User: The target is the TubC N-terminal docking domain-containing protein from Azomonas agilis.

Target sequence: MTALTQLIGKGFEVGADGDKILISPAAKLTDETRQWIHNHRSELLAELKRPTIPPHALLVRVANLLGCSGDYLLEQGLLEPCDLEEQAHTDPLVIAEGIHLDPRWIHGRLS

Starting binder: SKIAHERSIVERLFNEQVPFLSAYARYQFLRRLNKYVRENPNKPDEEVKKDLIEIFFEAVEEFGVILPPEKREEIKKKIRRELDDIIEI

Computed backbone of the complex, before any changes:
């Protein structure tokens, strides 16, 4: 179990701003947990800066769910390269369903 | 800046508090958040917080119409509290 996973399991949201670790909700943070975070600072920052899924892998997964090519999605503007980086944590099914309902989705069927 | 962490809080609260959200509506909201973050990399933290709250309010009104107005107002109050409850370590 990673340090980040343990913090999330205690009910915190965790982010990074440069070298600073952002913790929410601040009101639930005890001195013990604060000390624990300090002791695991380098590990937490490394985990927070690691991408969850590569952009090309996300594109492939979404395209597979829709029954089309990744190139088609990019060519039609149904996904943009920036979406792939910004939505790396989003379930590919949610993205695919949103595209499926987009009026520009002229594939229309997976048959 | 805190924008990525704040965006994550906004996304989570919206998903938790606006039920029966279609995949389309969730995707459209995520794109609005991500576009804002992409376009405002150097914006001061307090302006970012205000803007994210406004984006959240608009989304609750647009996508939360099935909820009673009192519930929508309750949800709106929660975002302010959560964005104020962040600590740097």
């Amino acid at each position: 179990m990673t340090a980040l996973t343990q913090l999330i399991g205690k009910g915190f949201e965790v982010g990074a701003d440069g070298d600073k670790i952002l913790i929410s909700p601040a009101a639930k943070l005890t001195d013990e947990t604060r000390q624990w975070i300090h002791n695991h600072r380098s590990e937490l920052l490394a985990e927070l800066k690691r991408p969850t899924i590569p952009p090309h892998a996300l594109l492939v997964r979404v395209a597979n769910l829709l029954g089309c090519s990744g190139d088609y999605l990019l060519e039609q503007g149904l996904l943009e390269p920036c979406d792939l980086e910004e939505q790396a944590h989003t379930d590919p099914l949610v993205i695919a369903e949103g595209i499926h309902l987009d009026p520009r989705w002229i594939h229309g069927r997976l048959s | 800046s805190k924008i990525a962490h704040e965006r994550s809080i906004v996304e989570r609260l919206f998903n938790e508090q606006v039920p029966f959200l279609s995949a389309y509506a969730r995707y459209q909201f995520l794109r609005r958040l991500n576009k804002y973050v992409r376009e405002n990399p150097n914006k001061p933290d307090e302006e970012v917080k205000k803007d994210l709250i406004e984006i959240f309010f608009e989304a609750v009104e647009e996508f939360g119409v099935i909820l009673p107005p009192e519930k929508r107002e309750e949800i709106k109050k929660k975002i302010r509290r959560e964005l104020d409850d962040i600590i740097e370590i």

Advisor: All structures and changes in binding discussed here are computed predictions, not laboratory measurements.

User: Trial 1 makes S8N, I87E and I89L in the binder. S8 grazes target E13. In the terminal strand, I87 rests against target I23 and A26, and I89 against target I37. What happens?

Advisor: The predicted effect is positive, and this design becomes the reference. E87 forms a salt bridge with target R34, which L89 also touches, while the strand keeps its backbone hydrogen bonds to target I21, I23 and R41. N8 remains peripheral. The new charge pair plausibly helps, but no edit is isolated.

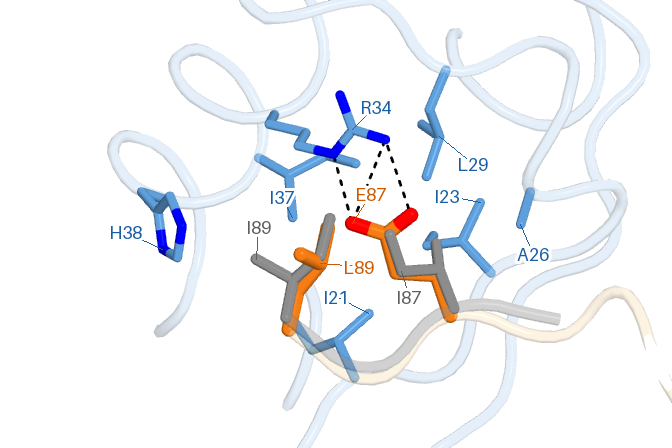
I89L and I87E near target I23, R34 and I37, with old side chains gray, new ones orange and target residues blue. Only one of the repeated predictions is pictured each time, with dashes for its possible hydrogen bonds; some don't hold up in repeat predictions, and the text doesn't count them.

User: Trial 2 tries K2L, E11L and Y27F. K2 touches target L22, E11 has no lasting contact, and Y27, in the second helix, lies against target Q87, I95, G98 and I99.

Advisor: The predicted effect is neutral, so the reference stays. L2 and F27 keep the same partners, and L11 stays clear of the target. The tyrosine's hydroxyl seems to add little.

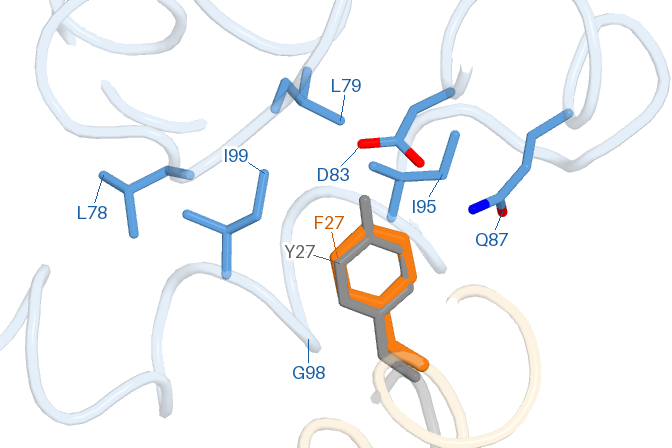
Y27F beside target Q87, I95, G98 and I99.

User: What about trial 3, with Y24A, R38K and D85E? Y24 covers target L101, D102 and P103. R38 touches target C82 and pairs with target E86. D85, in the loop before the strand, hydrogen-bonds to the backbone of target A26 and A27.

Advisor: Together they have a negative predicted effect. A24 only brushes target G98, K38 loses the salt bridge, and E85 keeps its main-chain bond but not the side-chain ones. Any of these losses could contribute.

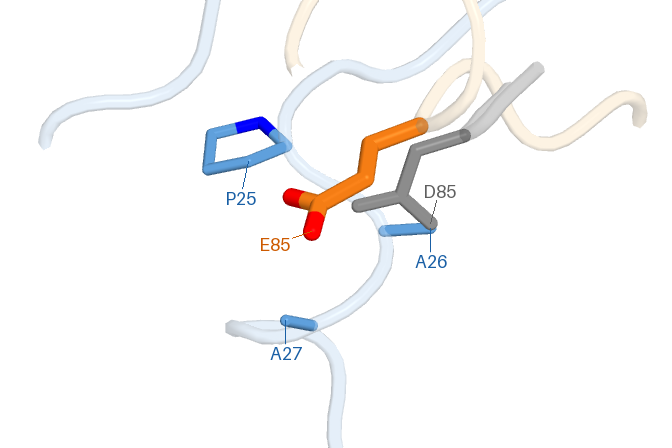
D85E next to target P25, A26 and A27.

User: Trial 4 combines S1T, I9V, I86M and E88D. S1 bonds through its backbone to target D17, and I9 skims target E13 and S24. I86 and E88 both touch target L22, with E88 also pairing with target K20.

Advisor: The predicted effect is strongly negative. T1 bonds to target A16 instead, V9 leans on target E13, and M86 and D88 keep those partners. Binder E87 comes off target A26, but such modest changes hardly explain the drop.

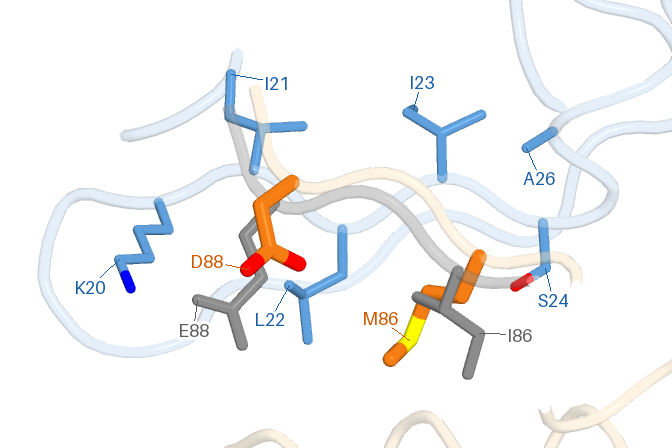
E88D and I86M around target K20 and L22.

User: Trial 5 is I86A alone, shortening the loop residue that sits on target L22.

Advisor: That edit is negative in the prediction. A86 no longer reaches target L22 and only grazes I23, S24 and A26 there, while binder E87 again leaves target A26. Isoleucine's bulk probably covers the leucine and steadies the start of the strand.

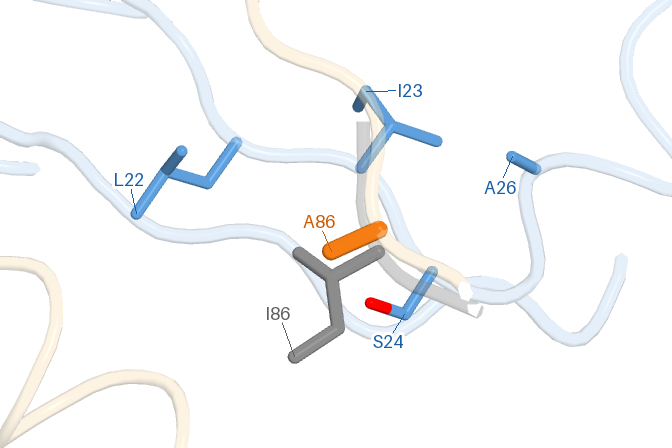
I86A with target L22, I23, S24 and A26.

User: Trial 6 brings R31Q, N34Y and E87L. Binder R31 pairs with target E80 and D83, N34 touches target E86, and E87 pairs with target R34.

Advisor: A large negative effect is predicted, and the binder changes position. Q31 and Y34 end up near target L93, with Y34 bonding to target R61, and binder A23 and Y24 lose their usual contacts. L87 keeps its backbone bond but cannot form a salt bridge. Removing charge pairs from both helix and strand may loosen the arrangement.

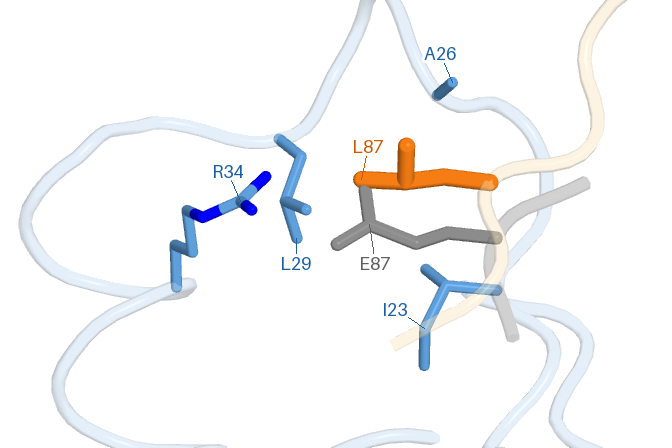
E87L near target I23, A26, L29 and R34, with the old binder overlaid on the new pose.

User: Trial 7 is Y27L, replacing the ring that lies against target Q87, I95, G98 and I99. How does it fare?

Advisor: Its predicted effect is positive, and L27 joins the reference. Leucine touches only target G98, while binder R31 gives up its salt bridge to target E80 and bonds to the backbone of target L78. A smaller side chain may let the helix settle better, though the contacts alone don't explain the gain.

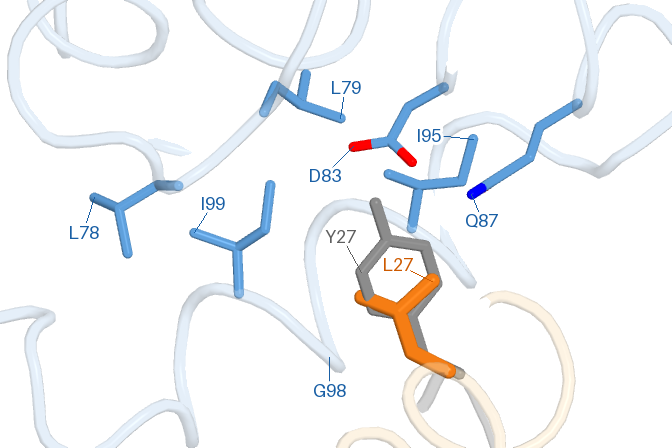
Y27L facing target Q87, I95, G98 and I99.

User: Trial 8 makes R38K by itself. The arginine, on the second helix, touches target C82 and pairs with target E86.

Advisor: The prediction shows a negative effect. K38 holds no lasting contact, and binder R31 loses its salt bridge to target D83. Charge alone seems insufficient: arginine's longer reach and broad guanidinium group probably suit this glutamate better.

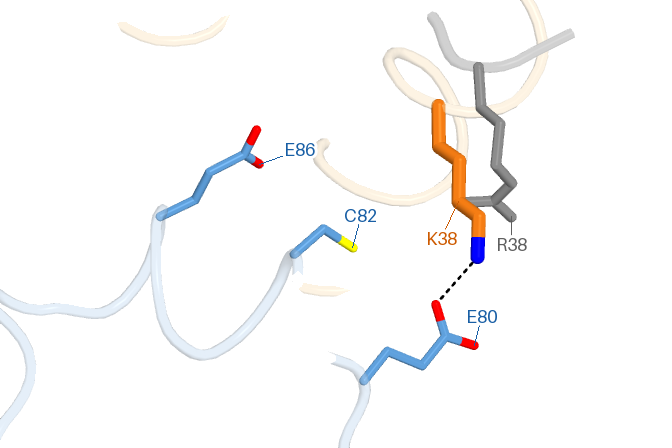
R38K near target E80, C82 and E86.

User: In trial 9 the edits are R12K, A23G and E88W. R12, in the first helix, pairs with target E13, A23 touches target E97, and E88 pairs with target K20.

Advisor: The predicted effect is negative. K12 and G23 make only glancing contact, and W88 lies on target K20 and L22 without a salt bridge. The lost charge pairs could matter, as could glycine's tendency to weaken helices.

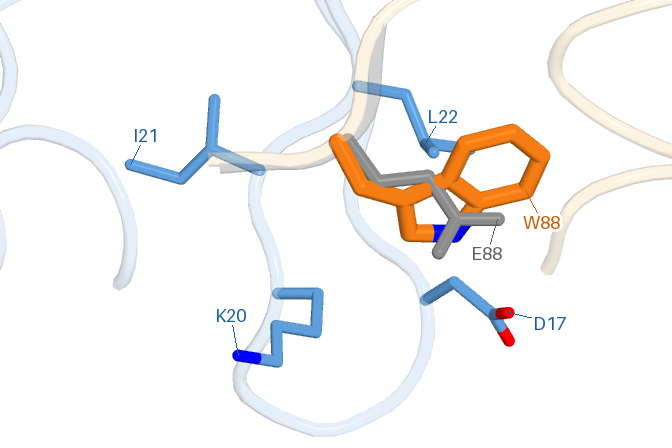
E88W beside target D17, K20 and L22.

User: Trial 10 has K2N, I9R and R38K. K2 touches target L22, I9 skims target E13 and S24, and R38 pairs with target E86.

Advisor: Here the predicted effect is sharply negative. N2 stays on target L22 and R9 gains a salt bridge to target E13, but K38 loses its own. R38K is already unfavorable alone, and the contacts don't show why this combination falls further.

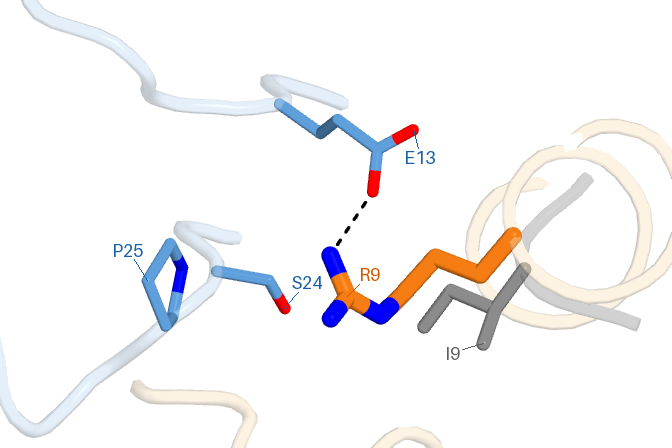
I9R with target E13, S24 and P25.

User: Trial 11 makes L30E, D85F, E87G and E88A. L30 touches target Q87, D85 bonds to the backbone of target A26 and A27, and E87 and E88 pair with target R34 and K20, respectively.

Advisor: The predicted effect is heavily negative, with no reliable placement of the binder, so new contacts can't be read. Stripping the acidic groups from this end and making the strand more flexible with glycine could undermine its pairing.

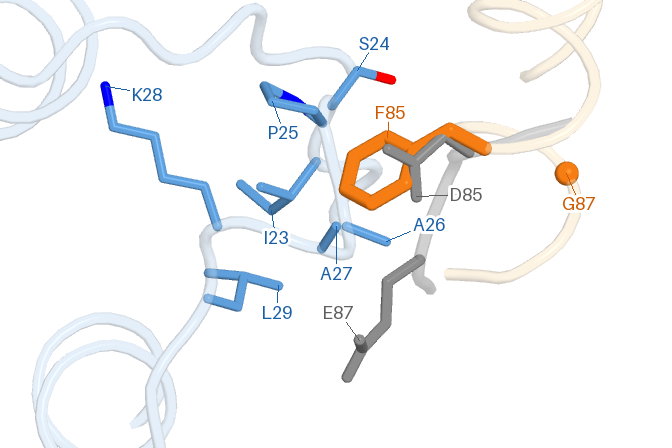
D85F and E87G near target I23, A26 and A27, with the variant overlaid on the earlier design's pose.

User: Trial 12 is just E88V. The glutamate pairs with target K20, touches target L22 and sits near the similarly charged target D17.

Advisor: The predicted effect is essentially nil, and the reference keeps E88. V88 still lies against target K20 and L22. Valine suits strands, and relief from the nearby negative charge may offset the lost salt bridge.

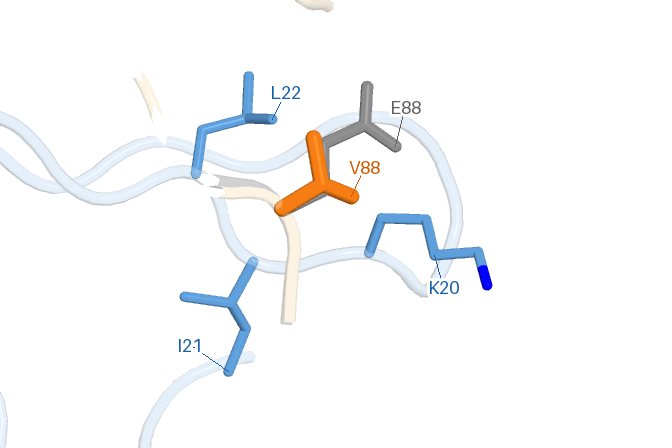
E88V against target K20, I21 and L22.

User: Trial 13 tries H5F, Y24R, L30R and L89F. H5 hydrogen-bonds to target G15 and S24, Y24 covers target L101 to P103, L30 touches target Q87, and L89 meets target R34 and I37.

Advisor: This set comes out negative in the prediction. F5 loses the histidine's hydrogen bonds, R24 bonds to target L101's backbone but leaves P103, and R30 bonds to target T90. F89 additionally reaches target I23, L29 and H38. The new contacts apparently don't repay what is lost, though no single edit can be blamed.

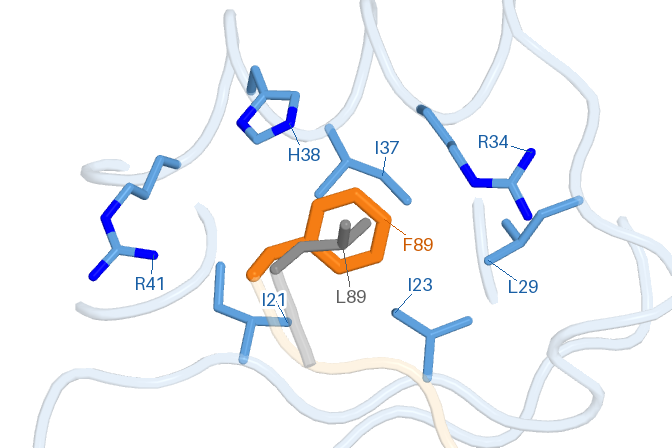
L89F among target I23, L29, R34, I37 and H38.

User: Trial 14 is L27Y, D85N, E87I and L89I. L27 touches target G98, D85 bonds to the backbone of target A26 and A27, and E87 and L89 both engage target R34.

Advisor: The predicted effect is large and negative. Y27 regains its broader contact and N85 keeps the hydrogen bonds, but neither I87 nor I89 engages target R34. Restoring the starting residues at 27, 87 and 89 probably undoes earlier gains, leaving the role of D85N unclear.

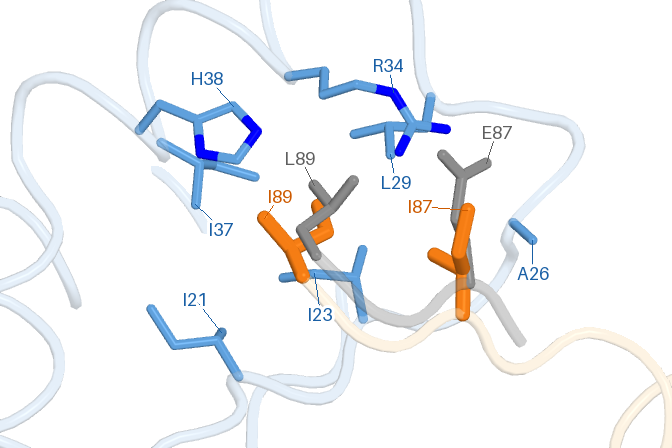
L89I and E87I near target I23, R34 and I37.

User: Trial 15 changes only R38, the partner of target C82 and E86, with the edit R38M.

Advisor: A negative effect is predicted. M38 finds no stable partner, the binder shifts, and its A23 and Y24 lose their hold on target E97, L101 and D102. Since lysine also falls short, arginine's particular reach and charge seem to anchor this helix.

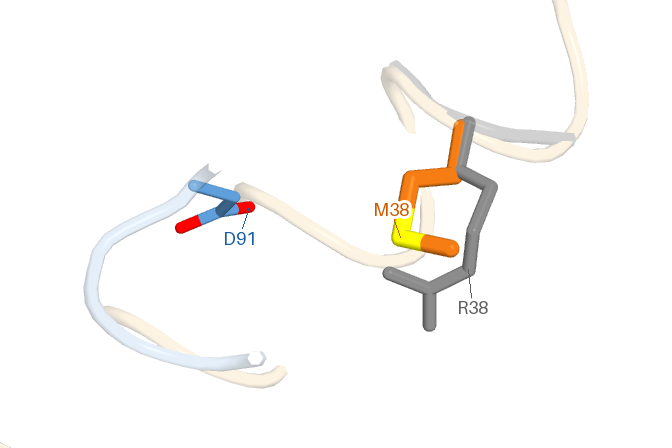
R38M with target D91, the old binder overlaid on the new pose.

User: Trial 16 introduces R12Q, A23L and E88D. R12 pairs with target E13, A23 touches target E97, and E88 pairs with target K20.

Advisor: The predicted effect is strongly negative. Q12 loses contact, while L23 and D88 keep those partners. The missing salt bridge at 12 is one candidate. Aspartate is also a poor strand former, and E88D shares in trial 4's large drop, but it is not isolated in either.

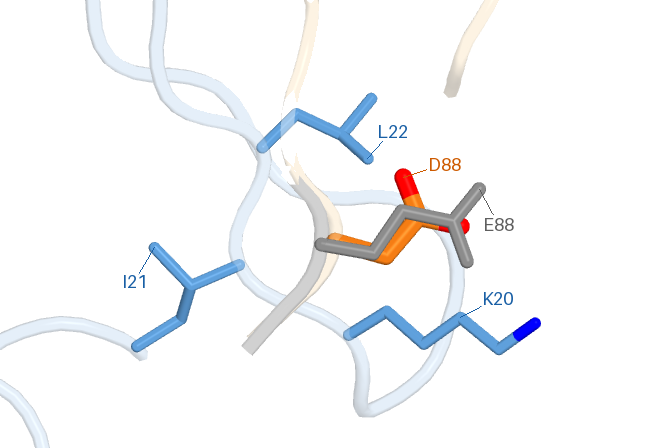
E88D alongside target K20, I21 and L22.

User: Trial 17 makes K2Q, E54D, E61K and K76R. K2 touches target L22, and the others, in the third and fourth helices, have no lasting target contact.

Advisor: For these the predicted effect is positive, and all four enter the reference. Q2 still touches target L22, and D54, K61 and R76 stay off the interface. Binder E87 lies closer against target R34, while H5 loses its bond to target G15. The contacts offer no clear explanation.

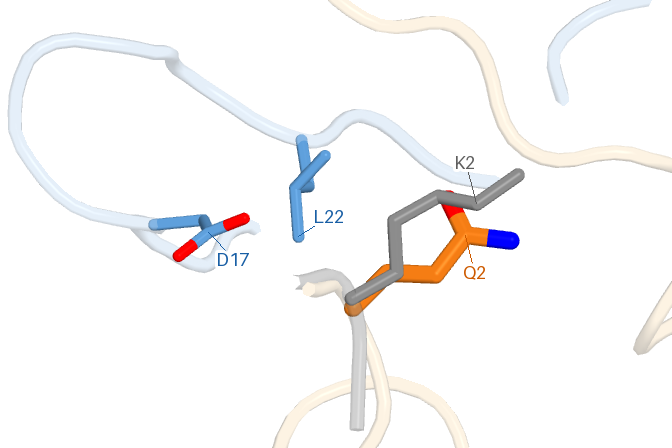
K2Q near target D17 and L22.

User: Trial 18 combines Y24L, L27R, I86F and E87D. Y24 covers target L101 to P103, L27 touches target G98, I86 sits on target L22, and E87 pairs with target R34.

Advisor: The effect is predicted to be very negative, and the binder's position becomes too uncertain to assign contacts. Arginine at 27 may suit its largely nonpolar surroundings poorly, and aspartate may not reach target R34, but both are conjecture.

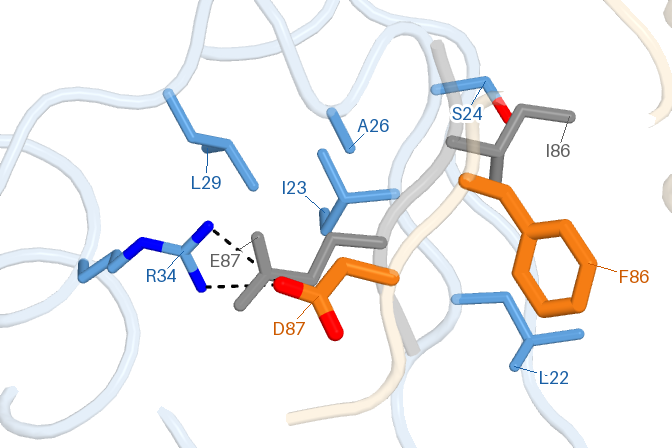
E87D and I86F around target L22, A26 and R34.

User: Trial 19 has R12L, R38K, D85E and E87H. R12, R38 and E87 pair with target E13, E86 and R34, respectively, and D85 bonds to the backbone of target A26 and A27.

Advisor: The predicted effect is severely negative, and no dependable binding arrangement emerges. Disturbing polar anchors on both helices and the tail at once probably leaves too little to orient the binder.

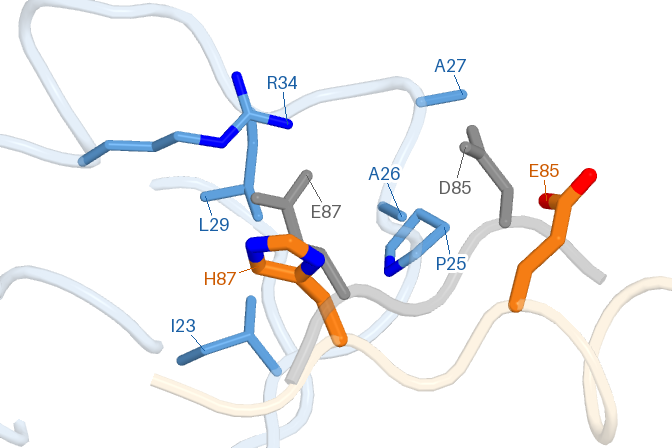
E87H and D85E near target A26, A27 and R34.

User: Which design is best overall, and what does this target want?

Advisor: The best is the reference from trial 17, carrying K2Q, S8N, Y27L, E54D, E61K, K76R, I87E and I89L. Its predicted binding is far better than the starting design's, and its modelled interface is confident.

Its sequence: SQIAHERNIVERLFNEQVPFLSAYARLQFLRRLNKYVRENPNKPDEEVKKDLIDIFFEAVKEFGVILPPEKREEIRKKIRRELDDIEEL

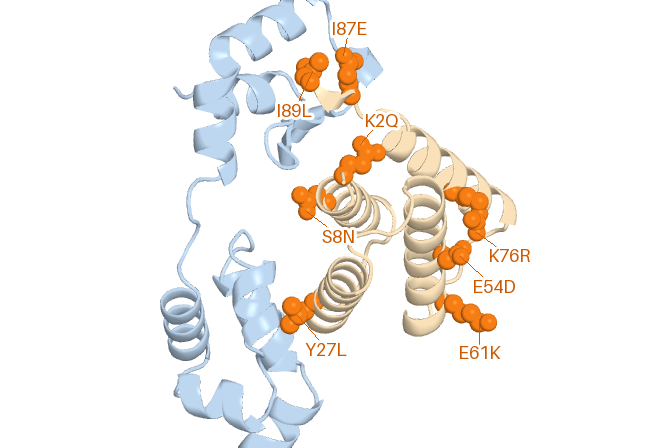
The whole final complex, with the target pale blue, the binder pale orange and side chains that differ from the start as orange spheres.

The predictions favor a terminal strand that pairs with the backbone of target I21 and I23, preceded by a bulky hydrophobic I86 over target L22. They also favor D85 bonding to the backbone of target A26 and A27, E87 facing target R34 and L89 against target I37, though those choices are tested only in combination. Position 88 accepts glutamate or valine.

On the second helix, the clearest preferences are arginine at 38, opposite target E86, and leucine over tyrosine at 27, against target G98. Grouped edits also suggest keeping Y24 on target L101 to P103 and R31 by target D83, along with the first helix's H5 by target S24 and R12 by target E13.

The predictions disfavor alanine at 86, lysine or methionine at 38, and removing several polar anchors together. Swaps that preserve charge, or simply add contacts, are not reliably favored.